# Reading a nanobody's interface with a peptidase A2 protein

The starting design is a 116-residue nanobody that sits across a loop and neighbouring strands of its target, a peptidase A2 domain-containing protein from Bacillota. All structures and binding outcomes here are computed, and none has been measured.

Target sequence: MNLKLKYGLPFTTVVLTHKGKSLSFDNFLIDTGSASTIIAAEIAVELGLGPEPLDVIRKIRGVGGTEYVYEKHISKIQLGTKKLTQFKIQIGDMDYGFEIDGILGMDYLMKSKVVIDLENMILV

Starting nanobody: EVQLVESGGGLVQPGRSLTLSCAASGFTVSRYAWGWYRQAPGKQRELVAAIFNRDYNYADSVKGRFTISRDNAKNSIYLQMNSLRPEDTALYYCAANVTIERLLYWGQGTQVTVSS

A model of the two together, with the target as the first chain:
């Protein structure tokens, strides 16, 4: 699985599946500094997800201060052959000034047991 | 104590418009989720429209006809319902998640009846 360096940061392709719809997204940031995996609201809409009062809402610390996200369980999140089902994902604003589809956080990285090889720019 | 009070329901002819209002008391308007649900006789309660920060969610059956809006100064949300159809007949409930800890509040409901 290849990493692509964009803006000095490691990006990869993730496949998200919800209720039988699978879409591939190329602008996922690998972020070991985030406890949680977060996707952009625009990506969530493509998968048929949107906010409602019944959702769990979390306060998180963002680059610009405190941010609020809502949580959903997505049917599957997949990085190459490494897949997790019924994965709790956060959905929020991704206005970073450049194109970003989401952030792969420590929740996914630890549970999927991925190895980040920055020398060779690959995920194993 | 947090209270949500809906208003604006009534009997209208198909093709006409109504505006529902939901006024909140006991909390300050926040970035949390607000929304409208409806329940028709014999059916499950369903989401109609919701707002969270700058994000909106609409049921497919109402897209392009209904608009949710928020007035922070009045601690209120609104549902503008245009081009009403008989299948929009339901009891409409306001709901708000006013804390990050899942404290969900419901209004009493306001009846909308669309009949020729």
């Amino acid at each position: 699985m290849n990493l692509k360096l964009k803006y000095g940061l490691p990006f990869t392709t993730v496949v998200l599946t919800h209720k039988g719809k699978s879409l591939s997204f190329d602008n996922f940031l690998i972020d070991t500094g985030s406890a949680s995996t977060i996707i952009a609201a625009e990506i969530a809409v493509e998968l048929g997800l949107g906010p409602e009062p019944l959702d769990v809402i979390r306060k998180i610390r963002g680059v610009g201060g405190t941010e609020y996200v809502y949580e959903k369980h997505i049917s599957k999140i997949q990085l190459g052959t490494k897949k997790l089902t019924q994965f709790k994902i956060q959905i929020g604003d991704m206005d970073y000034g450049f194109e970003i589809d989401g952030i792969l956080g420590m929740d996914y990285l630890m549970k999927s047991k991925v190895v980040i090889d920055l020398e060779n720019m690959i995920l194993v | 104590e947090v209270q949500l009070v809906e208003s604006g329901g009534g009997l209208v002819q198909p093709g006409r418009s109504l505006t529902l209002s939901c006024a909140a008391s006991g909390f300050t308007v926040s970035r949390y989720a607000w929304g409208w649900y409806r329940q028709a006789p014999g059916k499950q309660r369903e989401l109609v429209a919701a707002i969270f920060n700058r994000d909106y969610n609409y049921a497919d059956s109402v897209k392009g006809r209904f608009t949710i809006s928020r007035d922070n100064a009045k601690n209120s949300i609104y549902l503008q319902m245009n081009s009403l159809r008989p299948e929009d007949t339901a009891l409409y409930y306001c709901a708000a998640n006013v804390t990050i800890e899942r404290l969900l509040y419901w209004g009493q409901g306001t009846q909308v009846t669309v009949s020729s």

Residues are numbered sequentially along each chain, not by an antibody scheme. The nanobody's CDR3 and framework meet the target loop around P53 and L54, while F52 in CDR2 rests against target P51, I57, Y68, V69 and Y70. Each mutant is made from the best design so far, called the reference, and compared with it.

## L104->D

What does an aspartate do at this CDR3 position?

Prediction: The mutant ranks worse. Binder L104 lies against target P53 and L54, and with aspartate no reliable binding pose emerges. A charged group probably suits that nonpolar patch poorly.

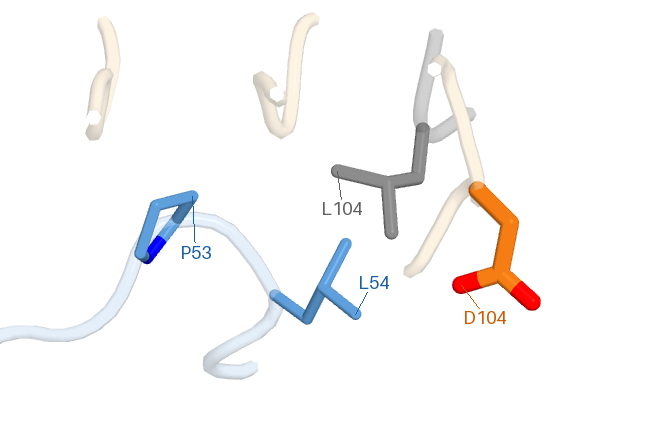
L104->D beside target P53 and L54, with the old side chain in gray, the new one in orange and target residues in blue. Throughout, dashed lines are the polar contacts of just the one model drawn; a bond that most other predictions lack is treated as absent in the text.

## I100->L

Does it matter where this CDR3 side chain branches?

Prediction: The ranking is about the same, so the reference stays. Isoleucine touches target K59 and Y68, while leucine keeps Y68 and swaps K59 for I57, apparently an even trade.

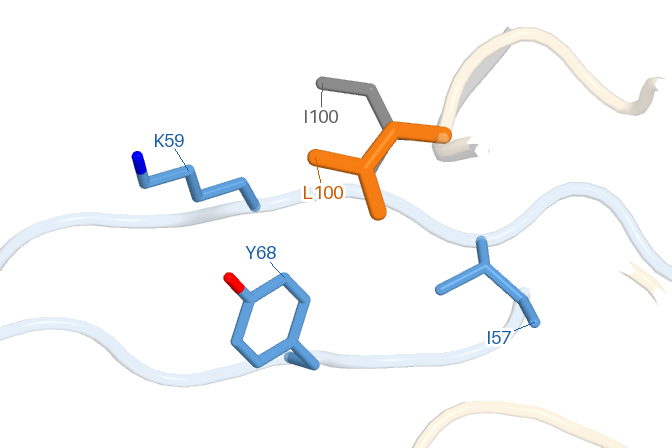
I100->L with target I57, K59 and Y68.

## N53->K/I100->D

What comes of adding a positive charge to CDR2 and a negative one to CDR3?

Prediction: Predicted affinity rises, and this mutant becomes the reference. Binder N53 only grazes target Y68, whereas lysine hydrogen-bonds to its backbone and forms salt bridges with target E67 and D93. Binder D100 gives up isoleucine's contacts and finds no lasting partner. The new charge pairing is a plausible cause, though neither change is tested alone.

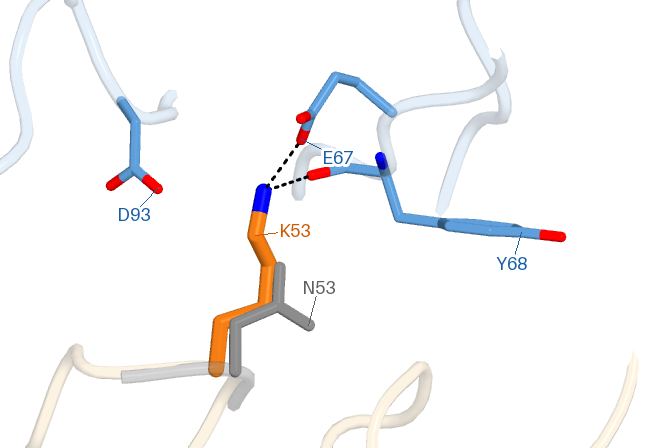
N53->K with target E67, Y68 and D93.

## R31->V/A50->I

How do branched, nonpolar residues fare at these CDR1 and CDR2 positions?

Prediction: The pair ranks far worse. Binder R31 rests on target Y68 and binder A50 on target E52, but the mutant cannot be placed with confidence. Lost packing at 31 or crowding at 50 could be responsible.

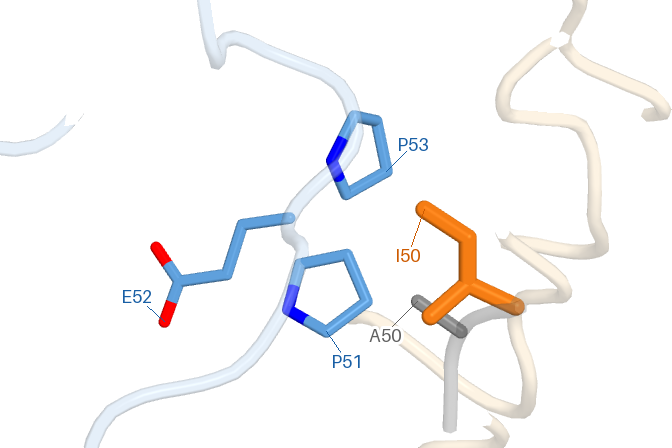
A50->I with target P51, E52 and P53.

## A50->G

What happens when binder position 50 loses its methyl group?

Prediction: The effect is roughly neutral, and alanine stays. Glycine drops the contact with target E52 and only brushes P51, suggesting that the methyl contributes little.

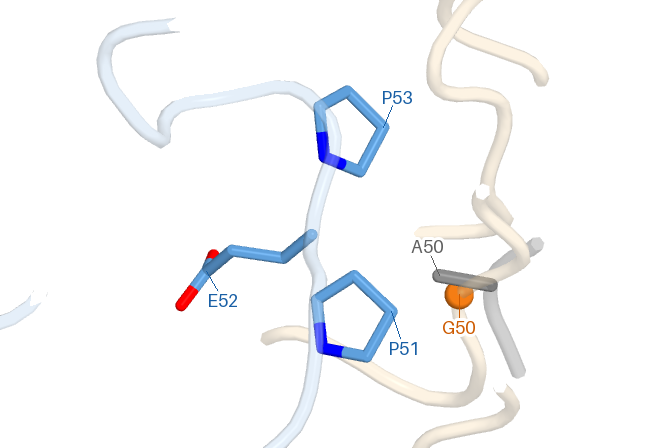
A50->G with target P51, E52 and P53.

## N97->L

How does leucine compare with the similarly sized asparagine in CDR3?

Prediction: Predicted affinity falls sharply. Binder N97 touches target P53 and hydrogen-bonds to the backbone of target P53 and D55. Leucine's side chain cannot make such bonds, which may be why the mutant has no dependable pose.

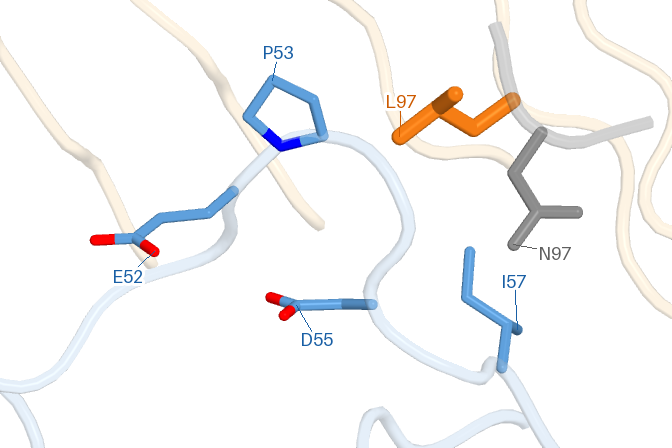
N97->L with target E52, P53, D55 and I57.

## I51->Y/N97->W

What about aromatic rings in CDR2 and CDR3?

Prediction: The predicted effect is strongly negative, and the pose is uncertain. Binder I51 has no stable target contact to lose, while tryptophan replaces the small amide of N97 with a bulky ring. That echoes the leucine result, although tyrosine may also contribute.

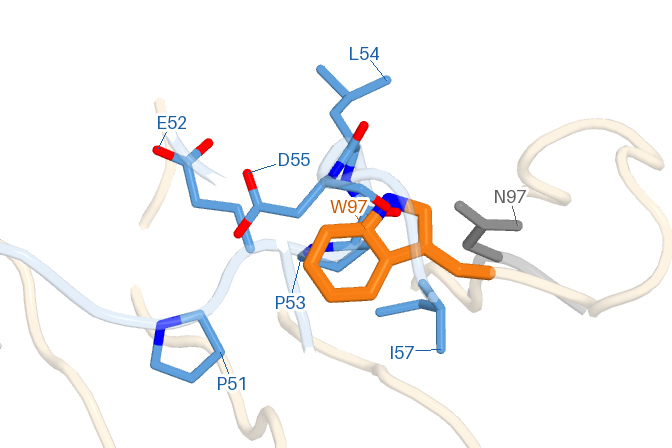
N97->W laid onto the earlier design's pose, with target P51, E52, P53, L54, D55 and I57.

## G35->Q

What follows when this CDR1 glycine gains a side chain?

Prediction: The mutant ranks far worse. Both residues only skim target P53, but the nanobody shifts. Binder L47 moves from target E52 to P53, and binder K53 loses its hydrogen bond to target Y68. Glutamine may need more room than the original pose allows.

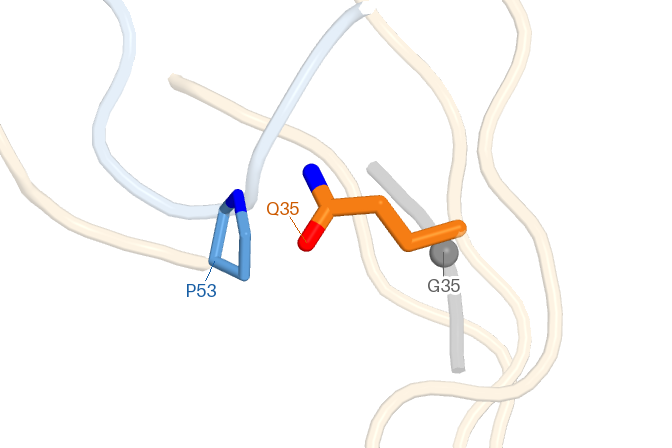
G35->Q with target P53.

## W34->M/F52->L

How does the design respond when these aromatic residues become aliphatic?

Prediction: Predicted affinity falls. Leucine at 52 keeps target P51 and Y70 but no longer reaches I57, Y68 or V69, and binder K53 loses its bonds to target Y68 and D93. Binder position 34 hardly meets the target either way. Losing the broad phenyl ring is a likely cause, but the two changes are not separated.

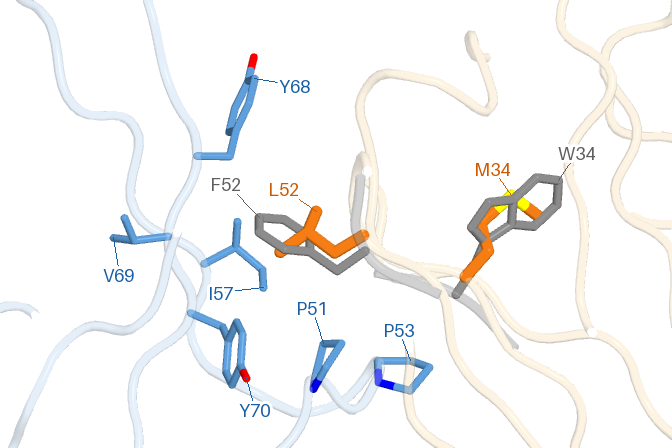
W34->M/F52->L with target P51, P53, I57, Y68, V69 and Y70.

## R54->L/Y56->W

What does a more hydrophobic pair do in CDR2?

Prediction: It ranks far worse. The salt bridge from binder R54 to target D93 disappears, and leucine makes no lasting contact in its place. Either ring at 56 only grazes target P51, so the lost charge pair is the more visible explanation, though an unproven one.

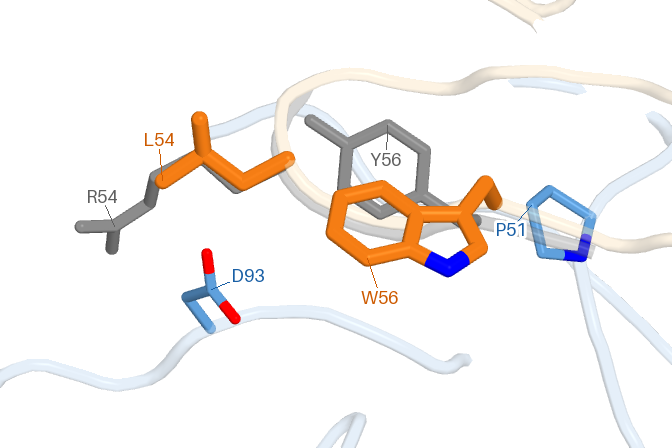
R54->L/Y56->W with target P51 and D93.

## D55->I

What if the CDR2 aspartate between those positions becomes isoleucine?

Prediction: The predicted effect is positive, making this the new reference. Binder D55 touches target P51 but lies near another negative charge, target D93. Isoleucine keeps the P51 contact and adds target A41, so it probably both relieves repulsion and improves nonpolar packing.

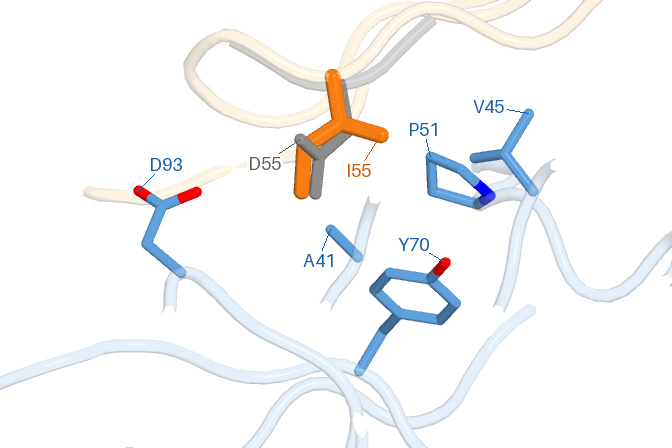
D55->I with target A41, V45, P51, Y70 and D93.

## W34->V

How does a small, branched residue compare with tryptophan in CDR1?

Prediction: Valine ranks better and joins the reference. Neither residue does more than brush target P53, so the benefit seems indirect. Binder Y32 now meets target I57, and binder L47 and A50 settle against target P53, while binder Y37 loses its hydrogen bonds to target E52 and L54.

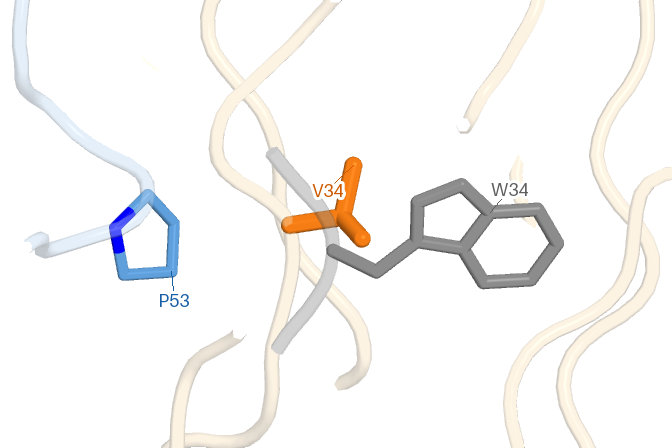
W34->V with target P53.

## E101->L/L104->Y

What is the effect of removing a charge and adding a ring in CDR3?

Prediction: Predicted affinity falls steeply. Tyrosine at 104 keeps target L54 but loses P53, and binder A95 also comes off that proline. At 101, leucine gives up only a faint contact with target V56. The ring may fit the loop poorly, but either change could matter.

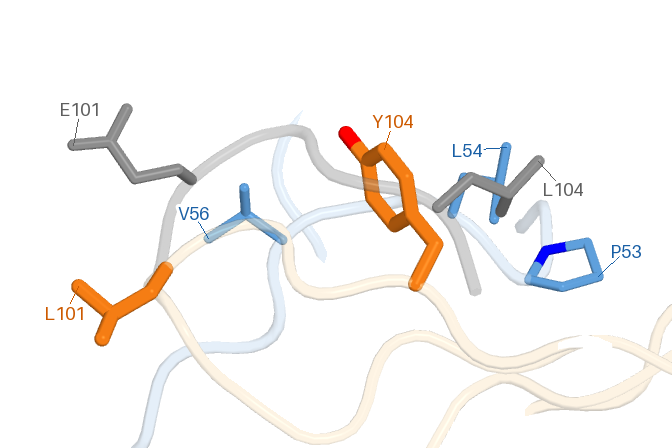
E101->L/L104->Y with target P53, L54 and V56.

## L104->Q

How does a neutral, polar side chain fare at binder position 104?

Prediction: This mutant ranks worse. Glutamine touches target L54 without leucine's hold on P53. Binder A95 also loses P53, and binder R102 loses its salt bridge to target D55, suggesting that leucine helps seat its CDR3 neighbours.

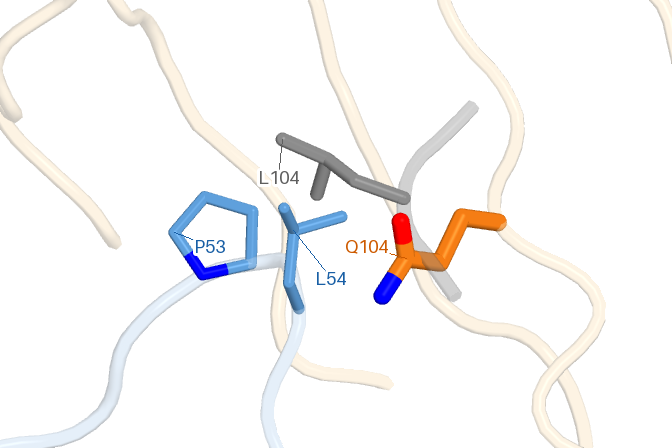
L104->Q with target P53 and L54.

## V34->E

What does a negative charge do at binder position 34?

Prediction: The predicted effect is negative. Glutamate, like valine, scarcely reaches target P53, so direct contacts do not explain the result. The packing that binder Y32, L47 and A50 gained with valine disappears, which again points to an indirect role.

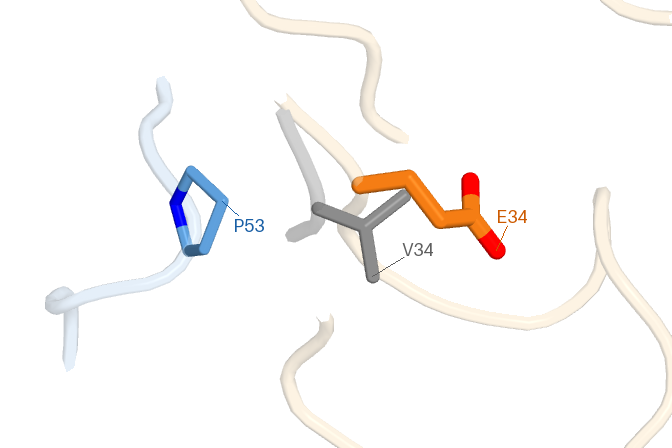
V34->E with target P53.

## L104->W

What happens with a larger hydrophobic residue at binder position 104?

Prediction: Tryptophan ranks far worse. It contacts target L54, but both it and binder A95 are off target P53, and new hydrogen bonds elsewhere do not appear to compensate. Shape seems to matter here as well as hydrophobicity.

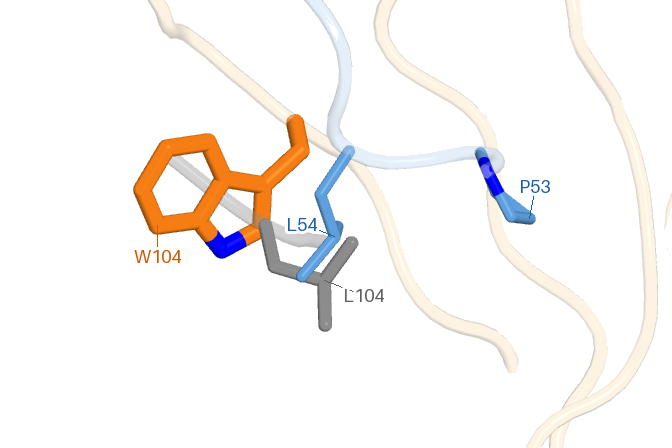
L104->W with target P53 and L54.

## W34->V/N53->K/D55->I/I100->D

The best design overall carries these four changes. It ranks far better than the start, and its interface is predicted with confidence.

Final nanobody: EVQLVESGGGLVQPGRSLTLSCAASGFTVSRYAVGWYRQAPGKQRELVAAIFKRIYNYADSVKGRFTISRDNAKNSIYLQMNSLRPEDTALYYCAANVTDERLLYWGQGTQVTVSS

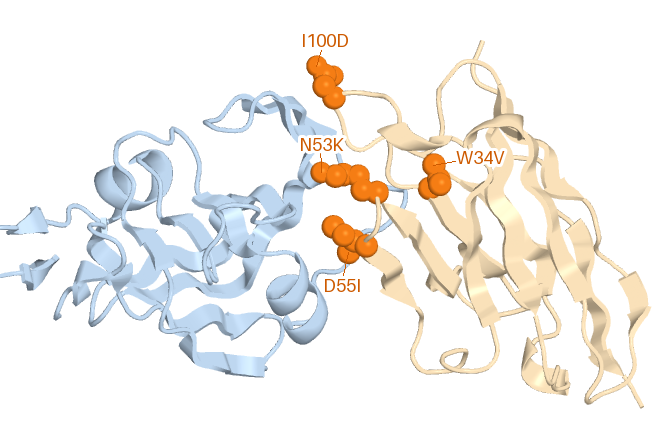
The final complex, with the target in pale blue, the binder in pale orange and side chains that differ from the start as orange spheres.

## What this target wants from a binder

The predictions favor a close fit around target P53 and L54, with binder N97 hydrogen-bonding to the loop's backbone and L104 covering its nonpolar side chains. In CDR2, they favor an aromatic F52 spanning the loop and strands, positive K53 and R54 near the target's acidic E67 and D93, and a nonpolar I55 against target A41 and P51. Small binder residues appear to support that fit: valine at 34, glycine at 35, and alanine or glycine at 50. Binder position 100 looks more tolerant.

The predictions disfavor hydrophobic replacements for binder N97, charged, polar or aromatic replacements for L104, glutamate at 34 and glutamine at 35. Enlarging A50, shrinking F52 and removing the charge of R54 also look unfavorable, although each is seen only alongside another change.